Interviewer: The target is a DUF192 domain-containing protein from Alphaproteobacteria: MILHTASGVHRIDIEVAESDQEKAYGLMFRRSLGDDQGMLFPYPTAHEITMWMRNTFIPLDMIFIRADGIVHRVETDTEPHSERIIGSQGDVTGVLEMKAGSARRLGIKPGDRVEHSHFKAAAKR

The starting nanobody, numbered sequentially, is: QVQLQESGGGLVQAGGSLRLSCAASGSTSSIFVSGWYRQAPGKEREFVAGILSDGSTIYADSVKGRFTISRDNDTVYLQMNSLKPEDTAVYYCAANTNEYGLAHLLFDYWGQGTQVTVSS

Co-folded model of the target and the binder:
């Protein structure tokens, strides 16, 4: 996966949670995640997506990505073990989870572009 | 709406066994995941086990090999073997009905809880 941010172009090694079982499991019980590693949760249809941190031992940054590969919203420094519901606040087709601090380190912000085969290229206007 | 009712809790000696049941009622066909959480006094609620609609299972490391989750129609079971004093908690049945909120075993319905006490 390639991220285009104000700080440059970043390559992220991702695991992809494609099945319902893989999504249900997610990053639960993980005790560490590398700096340039993450998990992509792809969805076939744009929809409001909700996440929580129950059973999740490391703090995460959650990056919500629209169907055209544009970052919609970033939730940073999520609290381990929290039952707080974290929503995309709009229709998205993917969530990228990285360890907390990654969004700040890479300069990931709403409007940034993500390259991966799951996302269609954004229309130029 | 989904309602969940636990049963089968009680007092047991260390090394013993219990079987918890969770009866689901209401819109049960919409359930994607069922599972069990537990909460000991003064601690956060912790995941125990989950079973997905395809029958695949997920276990917390602390119970793996000792506990078995299963489902028969609208009833979910937790077979608890080789019980330890640290297994003492209120056990909650839980369910998820939103496929867009499935990640990290998010549960949107909860039971009332059943007490399990393991004596040394």
């Amino acid at each position: 996966m390639i991220l285009h941010t104000a700080s440059g172009v970043h390559r992220i090694d991702i695991e992809v949670a494609e099945s319902d079982q893989e999504k249900a499991y997610g990053l639960m019980f993980r005790r560490s995640l590398g700096d340039d590693q993450g998990m992509l949760f792809p969805y076939p249809t744009a929809h409001e997506i909700t996440m929580w941190m129950r059973n999740t031992f490391i703090p995460l940054d959650m990056i919500f990505i629209r169907a055209d590969g544009i970052v919609h919203r970033v939730e940073t420094d999520t609290e381990p073990h929290s039952e707080r519901i974290i929503g995309s606040q709009g229709d998205v087709t993917g969530v990228l989870e990285m360890k907390a601090g990654s969004a700040r380190r890479l300069g990931i912000k709403p409007g940034d572009r993500v390259e991966h085969s799951h996302f269609k290229a954004a229309a130029k206007r | 709406q989904v309602q969940l009712q636990e049963s089968g809790g009680g007092l047991v000696q260390a090394g013993g066994s219990l079987r918890l049941s969770c009866a689901a009622s209401g819109s049960t066909s919409s359930i994607f995941v069922s599972g069990w959480y537990r909460q000991a006094p003064g601690k956060e609620r912790e995941f125990v086990a989950g079973i997905l609609s395809d029958g695949s299972t997920i276990y917390a490391d602390s119970v793996k090999g000792r506990f078995t989750i299963s489902r028969d129609n609208d009833t979910v079971y937790l077979q608890m073997n080789s019980l330890k004093p640290e297994d003492t908690a209120v056990y909650y049945c839980a369910a998820n009905t939103n496929e867009y909120g499935l990640a990290h075993l998010l549960f949107d319905y909860w039971g009332q809880g059943t007490q399990v006490t393991v004596s040394s």

Designer: Every structure and binding change here is a computed prediction, not an experimental observation.

Interviewer: In the binder's CDR3, L102 touches target D20 and A24, while L105 touches A24 and M28 and shares a backbone hydrogen bond with A24. Do L102I and L105F together sacrifice binding strength?

Designer: No, predicted strength improves, and this becomes the baseline. Those contacts persist, I102 adds target K23, and the framework gains contacts, including a salt bridge to target E83. The new hydrophobic shapes may fit the helix better, but neither mutation can take sole credit.

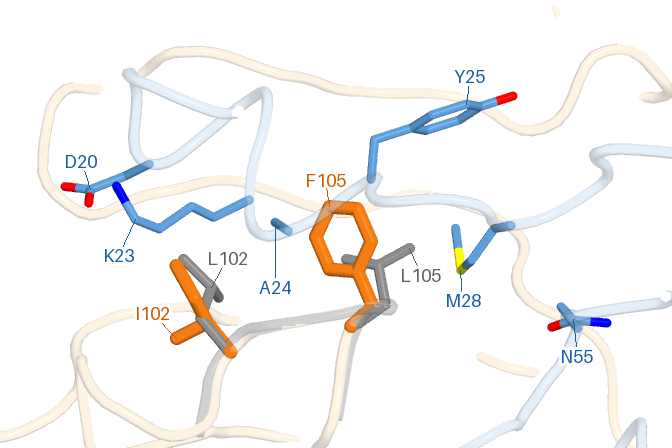
L102I and L105F near target D20, K23, A24 and M28, with old side chains gray, new ones orange and target residues blue. Here and below, any dashes link polar atoms that lie close in one sampled model; only those that persist from model to model count as bonds in the text.

Interviewer: G101 in CDR3 grazes target T50. With G101H, does the binder hold on any differently?

Designer: Yes, it is predicted to lose much of its hold, with no reliable pose. The loop may need glycine's small size or backbone freedom.

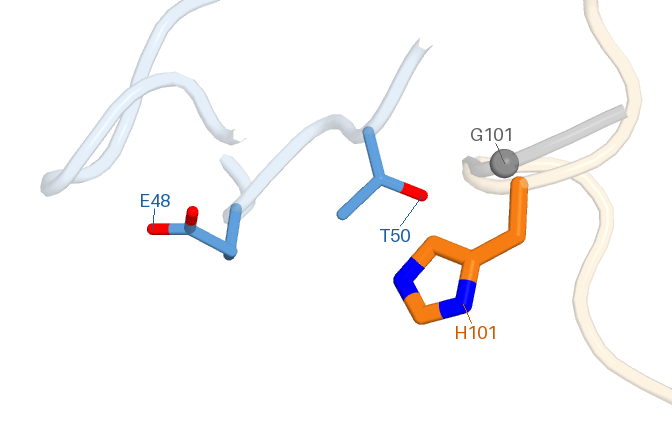
G101H beside target E48 and T50.

Interviewer: S56 in CDR2 brushes target Q21. Any binding penalty from S56D?

Designer: Yes, a predicted penalty. Aspartate also only brushes Q21, so the contacts don't explain it. The added charge may be unwelcome near target D20.

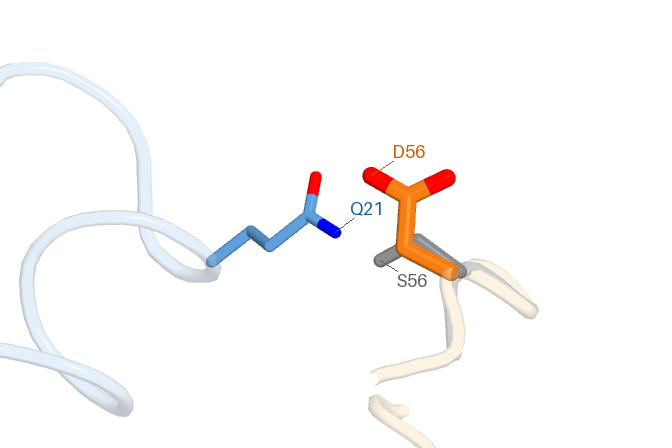
S56D beside target Q21.

Interviewer: L106 in CDR3 rests against target T50, M51, W52 and I85. Is L106V beneficial, detrimental or neutral?

Designer: Severely detrimental in the prediction, with no dependable placement. Shorter, beta-branched valine probably cannot fill this largely hydrophobic patch.

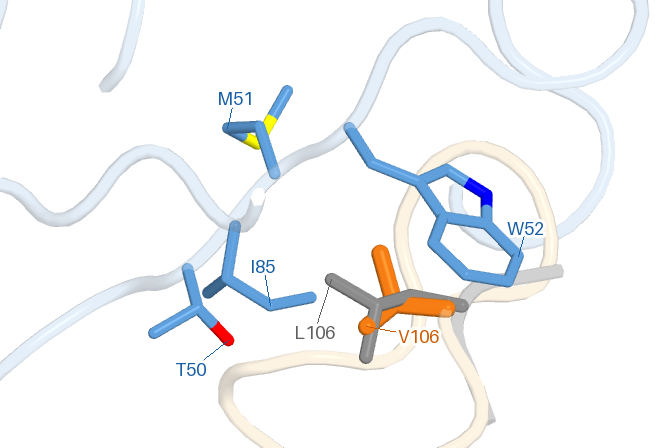
L106V among target T50, M51, W52 and I85.

Interviewer: Binder F105 lies against target A24 and M28. Does F105H sacrifice strength?

Designer: Yes, a great deal of predicted strength, and the pose becomes uncertain. Histidine keeps a ring, but its polar nitrogens likely suit these nonpolar neighbors poorly.

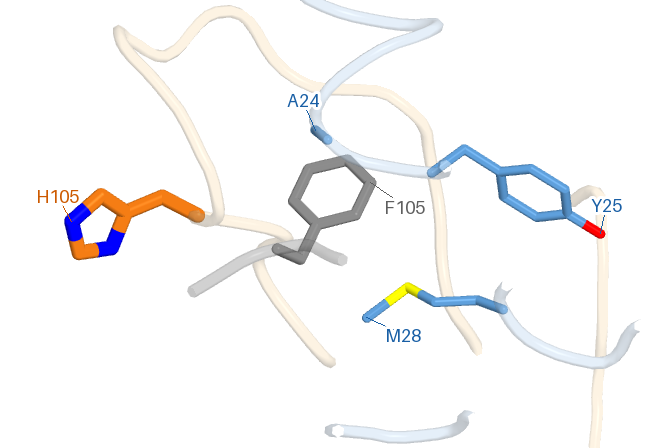
F105H near target A24, Y25 and M28.

Interviewer: L52 in CDR2 contacts target D20 and Q21. Does L52F change the hold?

Designer: Yes, it is predicted to hold on better, so it joins the baseline. Phenylalanine keeps both contacts and reaches A24, while binder H104 gains packing against target W52. The broader ring probably covers more of the helix.

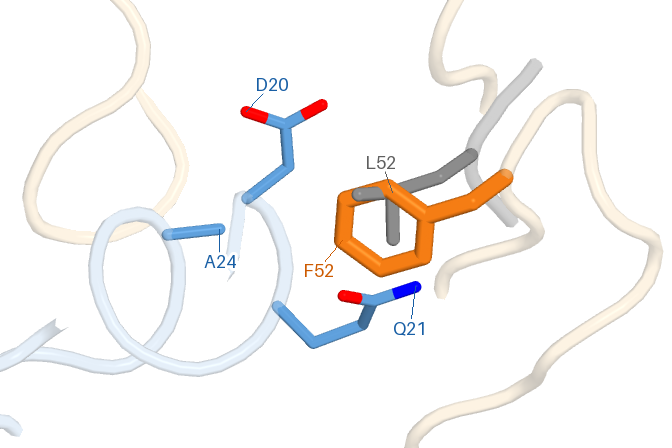
L52F against target D20, Q21 and A24.

Interviewer: I58 in CDR2 meets target Q21 and Y25, and F105 now touches A24, Y25 and M28. Any penalty from I58Y with F105L?

Designer: Yes, a large predicted penalty, with no trustworthy pose. The starting design accommodates leucine at 105, which casts suspicion on the bulky tyrosine, but this pair doesn't isolate it.

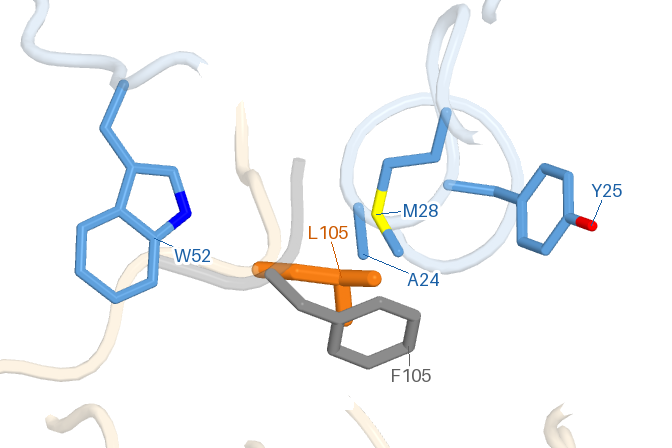
F105L, laid onto the baseline's pose, near target A24, Y25, M28 and W52.

Interviewer: H104 in CDR3 nestles against target G26, M28 and W52. It hydrogen-bonds to target T56 and E97 and to the backbone of A24, L27 and W52. Which label fits H104R?

Designer: Detrimental, by prediction. Arginine forms a salt bridge with E97 but loses G26 and the bond to L27. Its neighbors suffer too: A103 leaves target F41, and F105 leaves Y25. Compact histidine seems to fit this site in a way that charge pairing cannot replace.

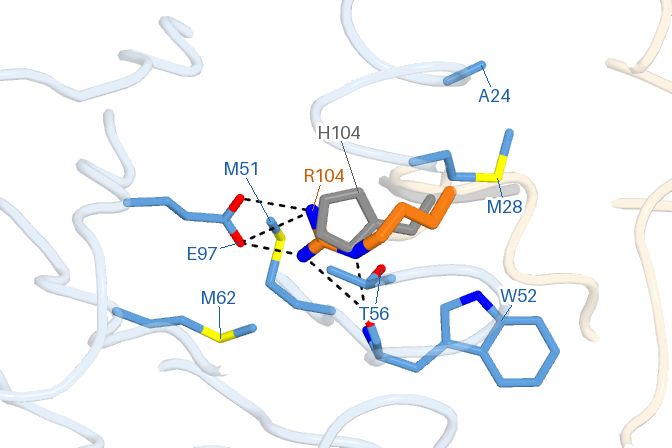
H104R among target M28, W52, T56 and E97.

Interviewer: D54 in CDR2 hydrogen-bonds to target Q21. Y100 in CDR3 lies along target Y43, T45, H47 and I49, its backbone pairing with T50. Do D54H and Y100V together cost strength?

Designer: Yes, predicted strength falls sharply, and no convincing pose emerges. Disturbing the Q21 bond, removing the broad ring, or both could be responsible.

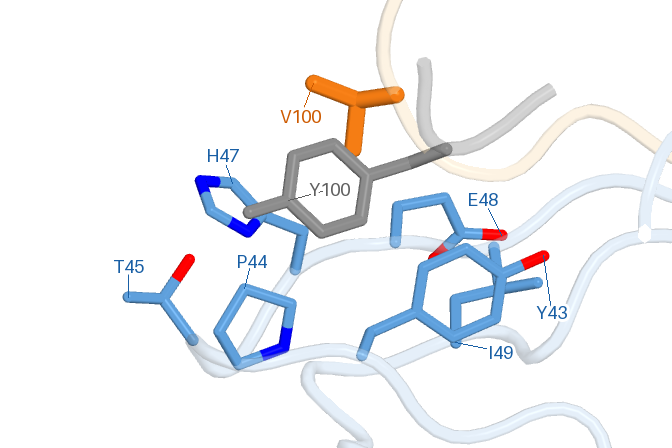
Y100V near target Y43, T45, H47 and I49.

Interviewer: Binder L106 still touches target T50, M51, W52 and I85. Does L106F hold on differently?

Designer: Yes, it loses hold in the prediction. Phenylalanine keeps the other partners but misses M51. Given the valine result, shape seems to matter here as well as hydrophobicity.

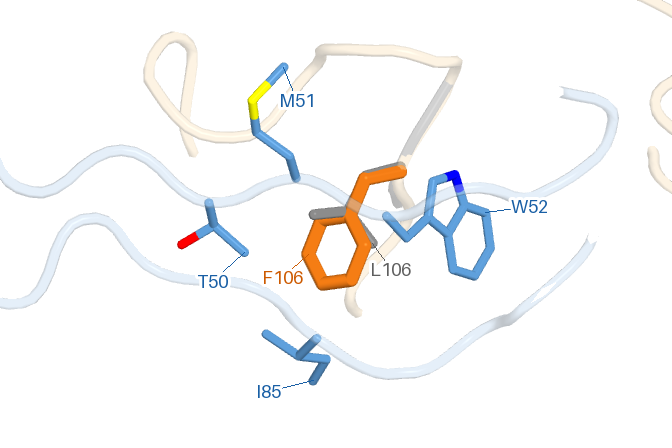
L106F among target T50, M51, W52 and I85.

Interviewer: Binder F52 covers target D20, Q21 and A24. Any penalty from F52Y?

Designer: Yes, a heavy predicted penalty, leaving the placement unresolved. Tyrosine adds only a hydroxyl, which may be crowded or buried without a partner.

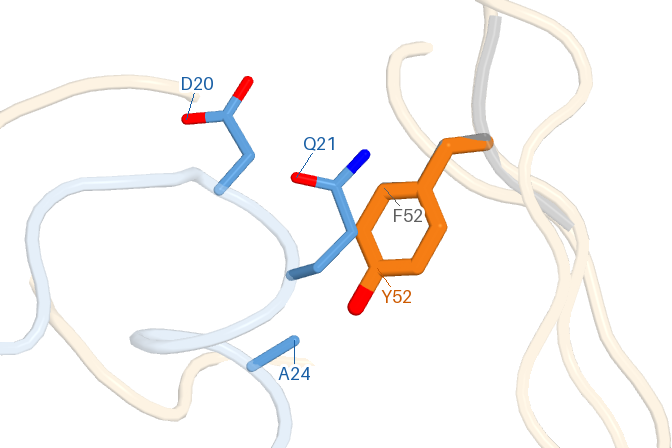
F52Y, laid onto the baseline's pose, near target D20, Q21 and A24.

Interviewer: Y100 spans target Y43, T45, H47 and I49, and L106 sits on the patch around M51. How would you label Y100F with L106M?

Designer: Detrimental, as modelled. Methionine keeps leucine's partners, and F100 keeps the backbone pairing with T50. However, F100 loses T45 and I49, and binder H104 stops packing against target W52. The missing hydroxyl or the more flexible methionine could each loosen the loop.

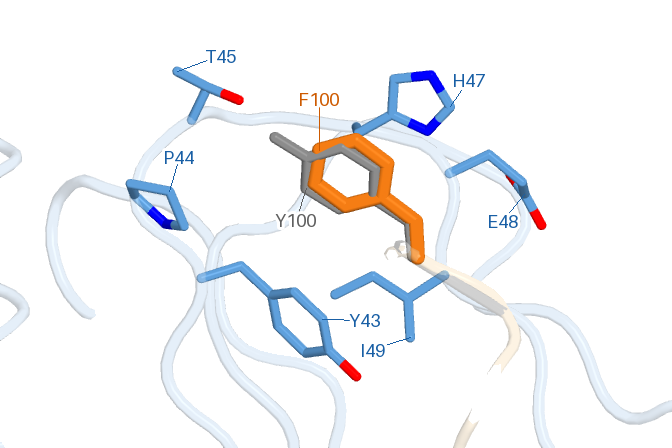
Y100F near target Y43, T45, H47 and I49.

Interviewer: At those same positions, with the same baseline contacts, do Y100L and L106N sacrifice strength?

Designer: Yes, the predicted loss is large, with no credible pose. One mutation removes an aromatic ring, and the other puts a polar amide on a hydrophobic patch. Either might be enough.

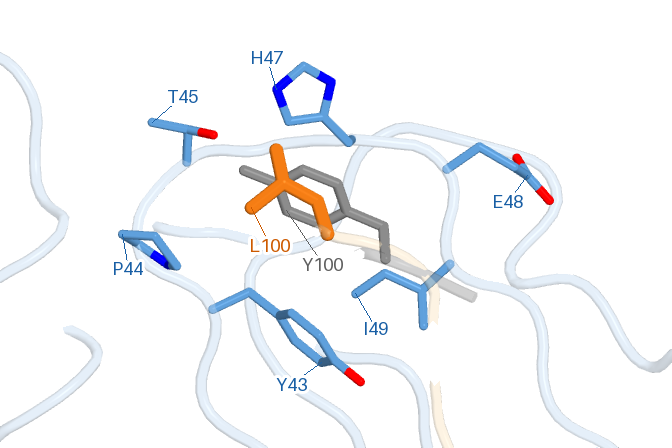
Y100L near target Y43, T45, H47 and I49.

Interviewer: A103 in CDR3 touches target F41 and M51. Does A103E alter the hold?

Designer: Yes, the predicted hold is better, and the baseline takes on E103. Glutamate keeps both contacts and adds a hydrogen bond to target Y43. That bond and the longer side chain apparently outweigh sitting close to the like charge of target E97.

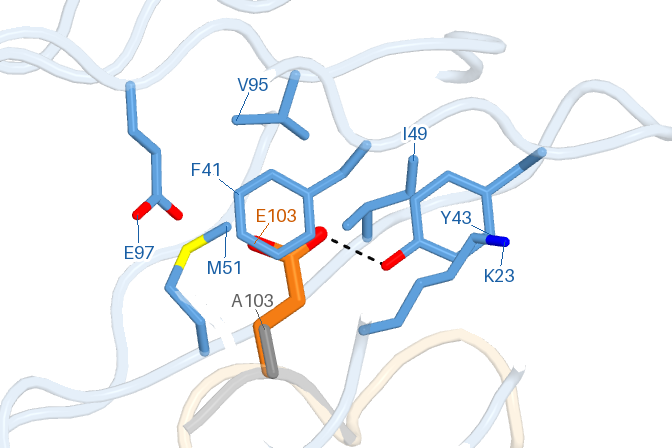
A103E among target F41, Y43, M51 and E97.

Interviewer: Binder S56 now packs against and hydrogen-bonds to target Q21, while I102 touches D20, K23 and A24. Any penalty from S56F with I102P?

Designer: Yes, a steep predicted one, and the model cannot place the binder reliably. Phenylalanine gives up serine's hydroxyl, and proline may distort CDR3, but their effects can't be separated.

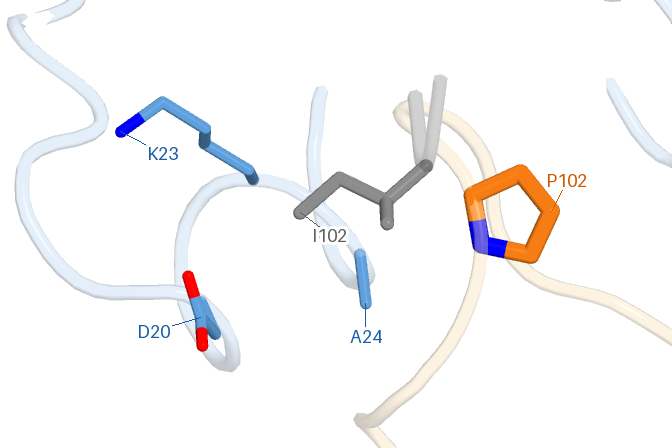
I102P near target D20, K23 and A24.

Interviewer: S56 has that bond to target Q21, and L106 its contacts with T50, M51, W52 and I85. Are S56R and L106Y together beneficial, detrimental or neutral?

Designer: Strongly detrimental in the prediction, without a settled pose. Both add bulk, and the setback with L106F suggests a ring suits 106 poorly, though arginine may contribute too.

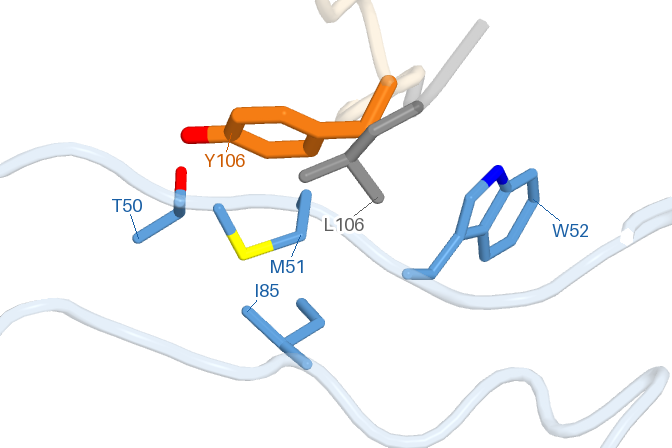
L106Y, laid onto the baseline's pose, among target T50, M51, W52 and I85.

Interviewer: Which design comes out best overall?

Designer: The one carrying L52F, L102I, A103E and L105F. It has a confident modelled interface and is predicted to bind far better than the start: QVQLQESGGGLVQAGGSLRLSCAASGSTSSIFVSGWYRQAPGKEREFVAGIFSDGSTIYADSVKGRFTISRDNDTVYLQMNSLKPEDTAVYYCAANTNEYGIEHFLFDYWGQGTQVTVSS

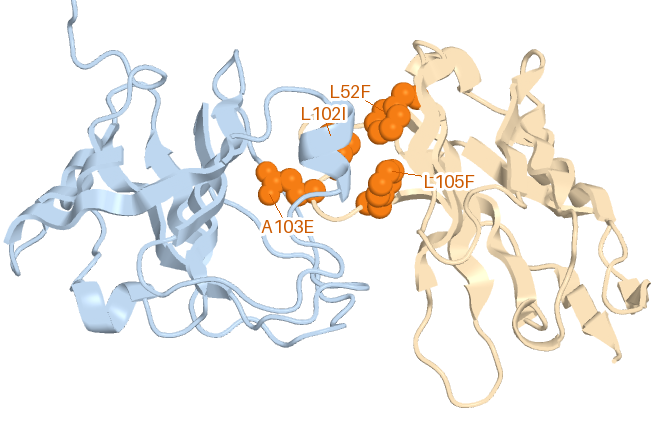
The final complex, with the target pale blue, the binder pale orange and the changed side chains as orange spheres.

Interviewer: So what does this target want from a binder?

Designer: The predictions favor an interface carried by CDR3. They keep H104 in its hydrogen-bond network with target L27, W52, T56 and E97, and L106 on the patch around M51 and I85. Y100 lies against target Y43 and H47, G101 stays small, and glutamate at 103 reaches Y43.

Along the target helix from D20 to Y25, they favor hydrophobic side chains: phenylalanine at 52 and, as a pair, isoleucine at 102 and phenylalanine at 105. Binder S56 and I58 stay beside Q21, while the framework contacts target R54, N55 and E83.

They argue against polar rings at 52 or 105, histidine at 101, arginine at 104 and aspartate at 56. At 106, valine and phenylalanine both fall short of leucine. Replacements for Y100 also fare poorly, though they only appear alongside other mutations.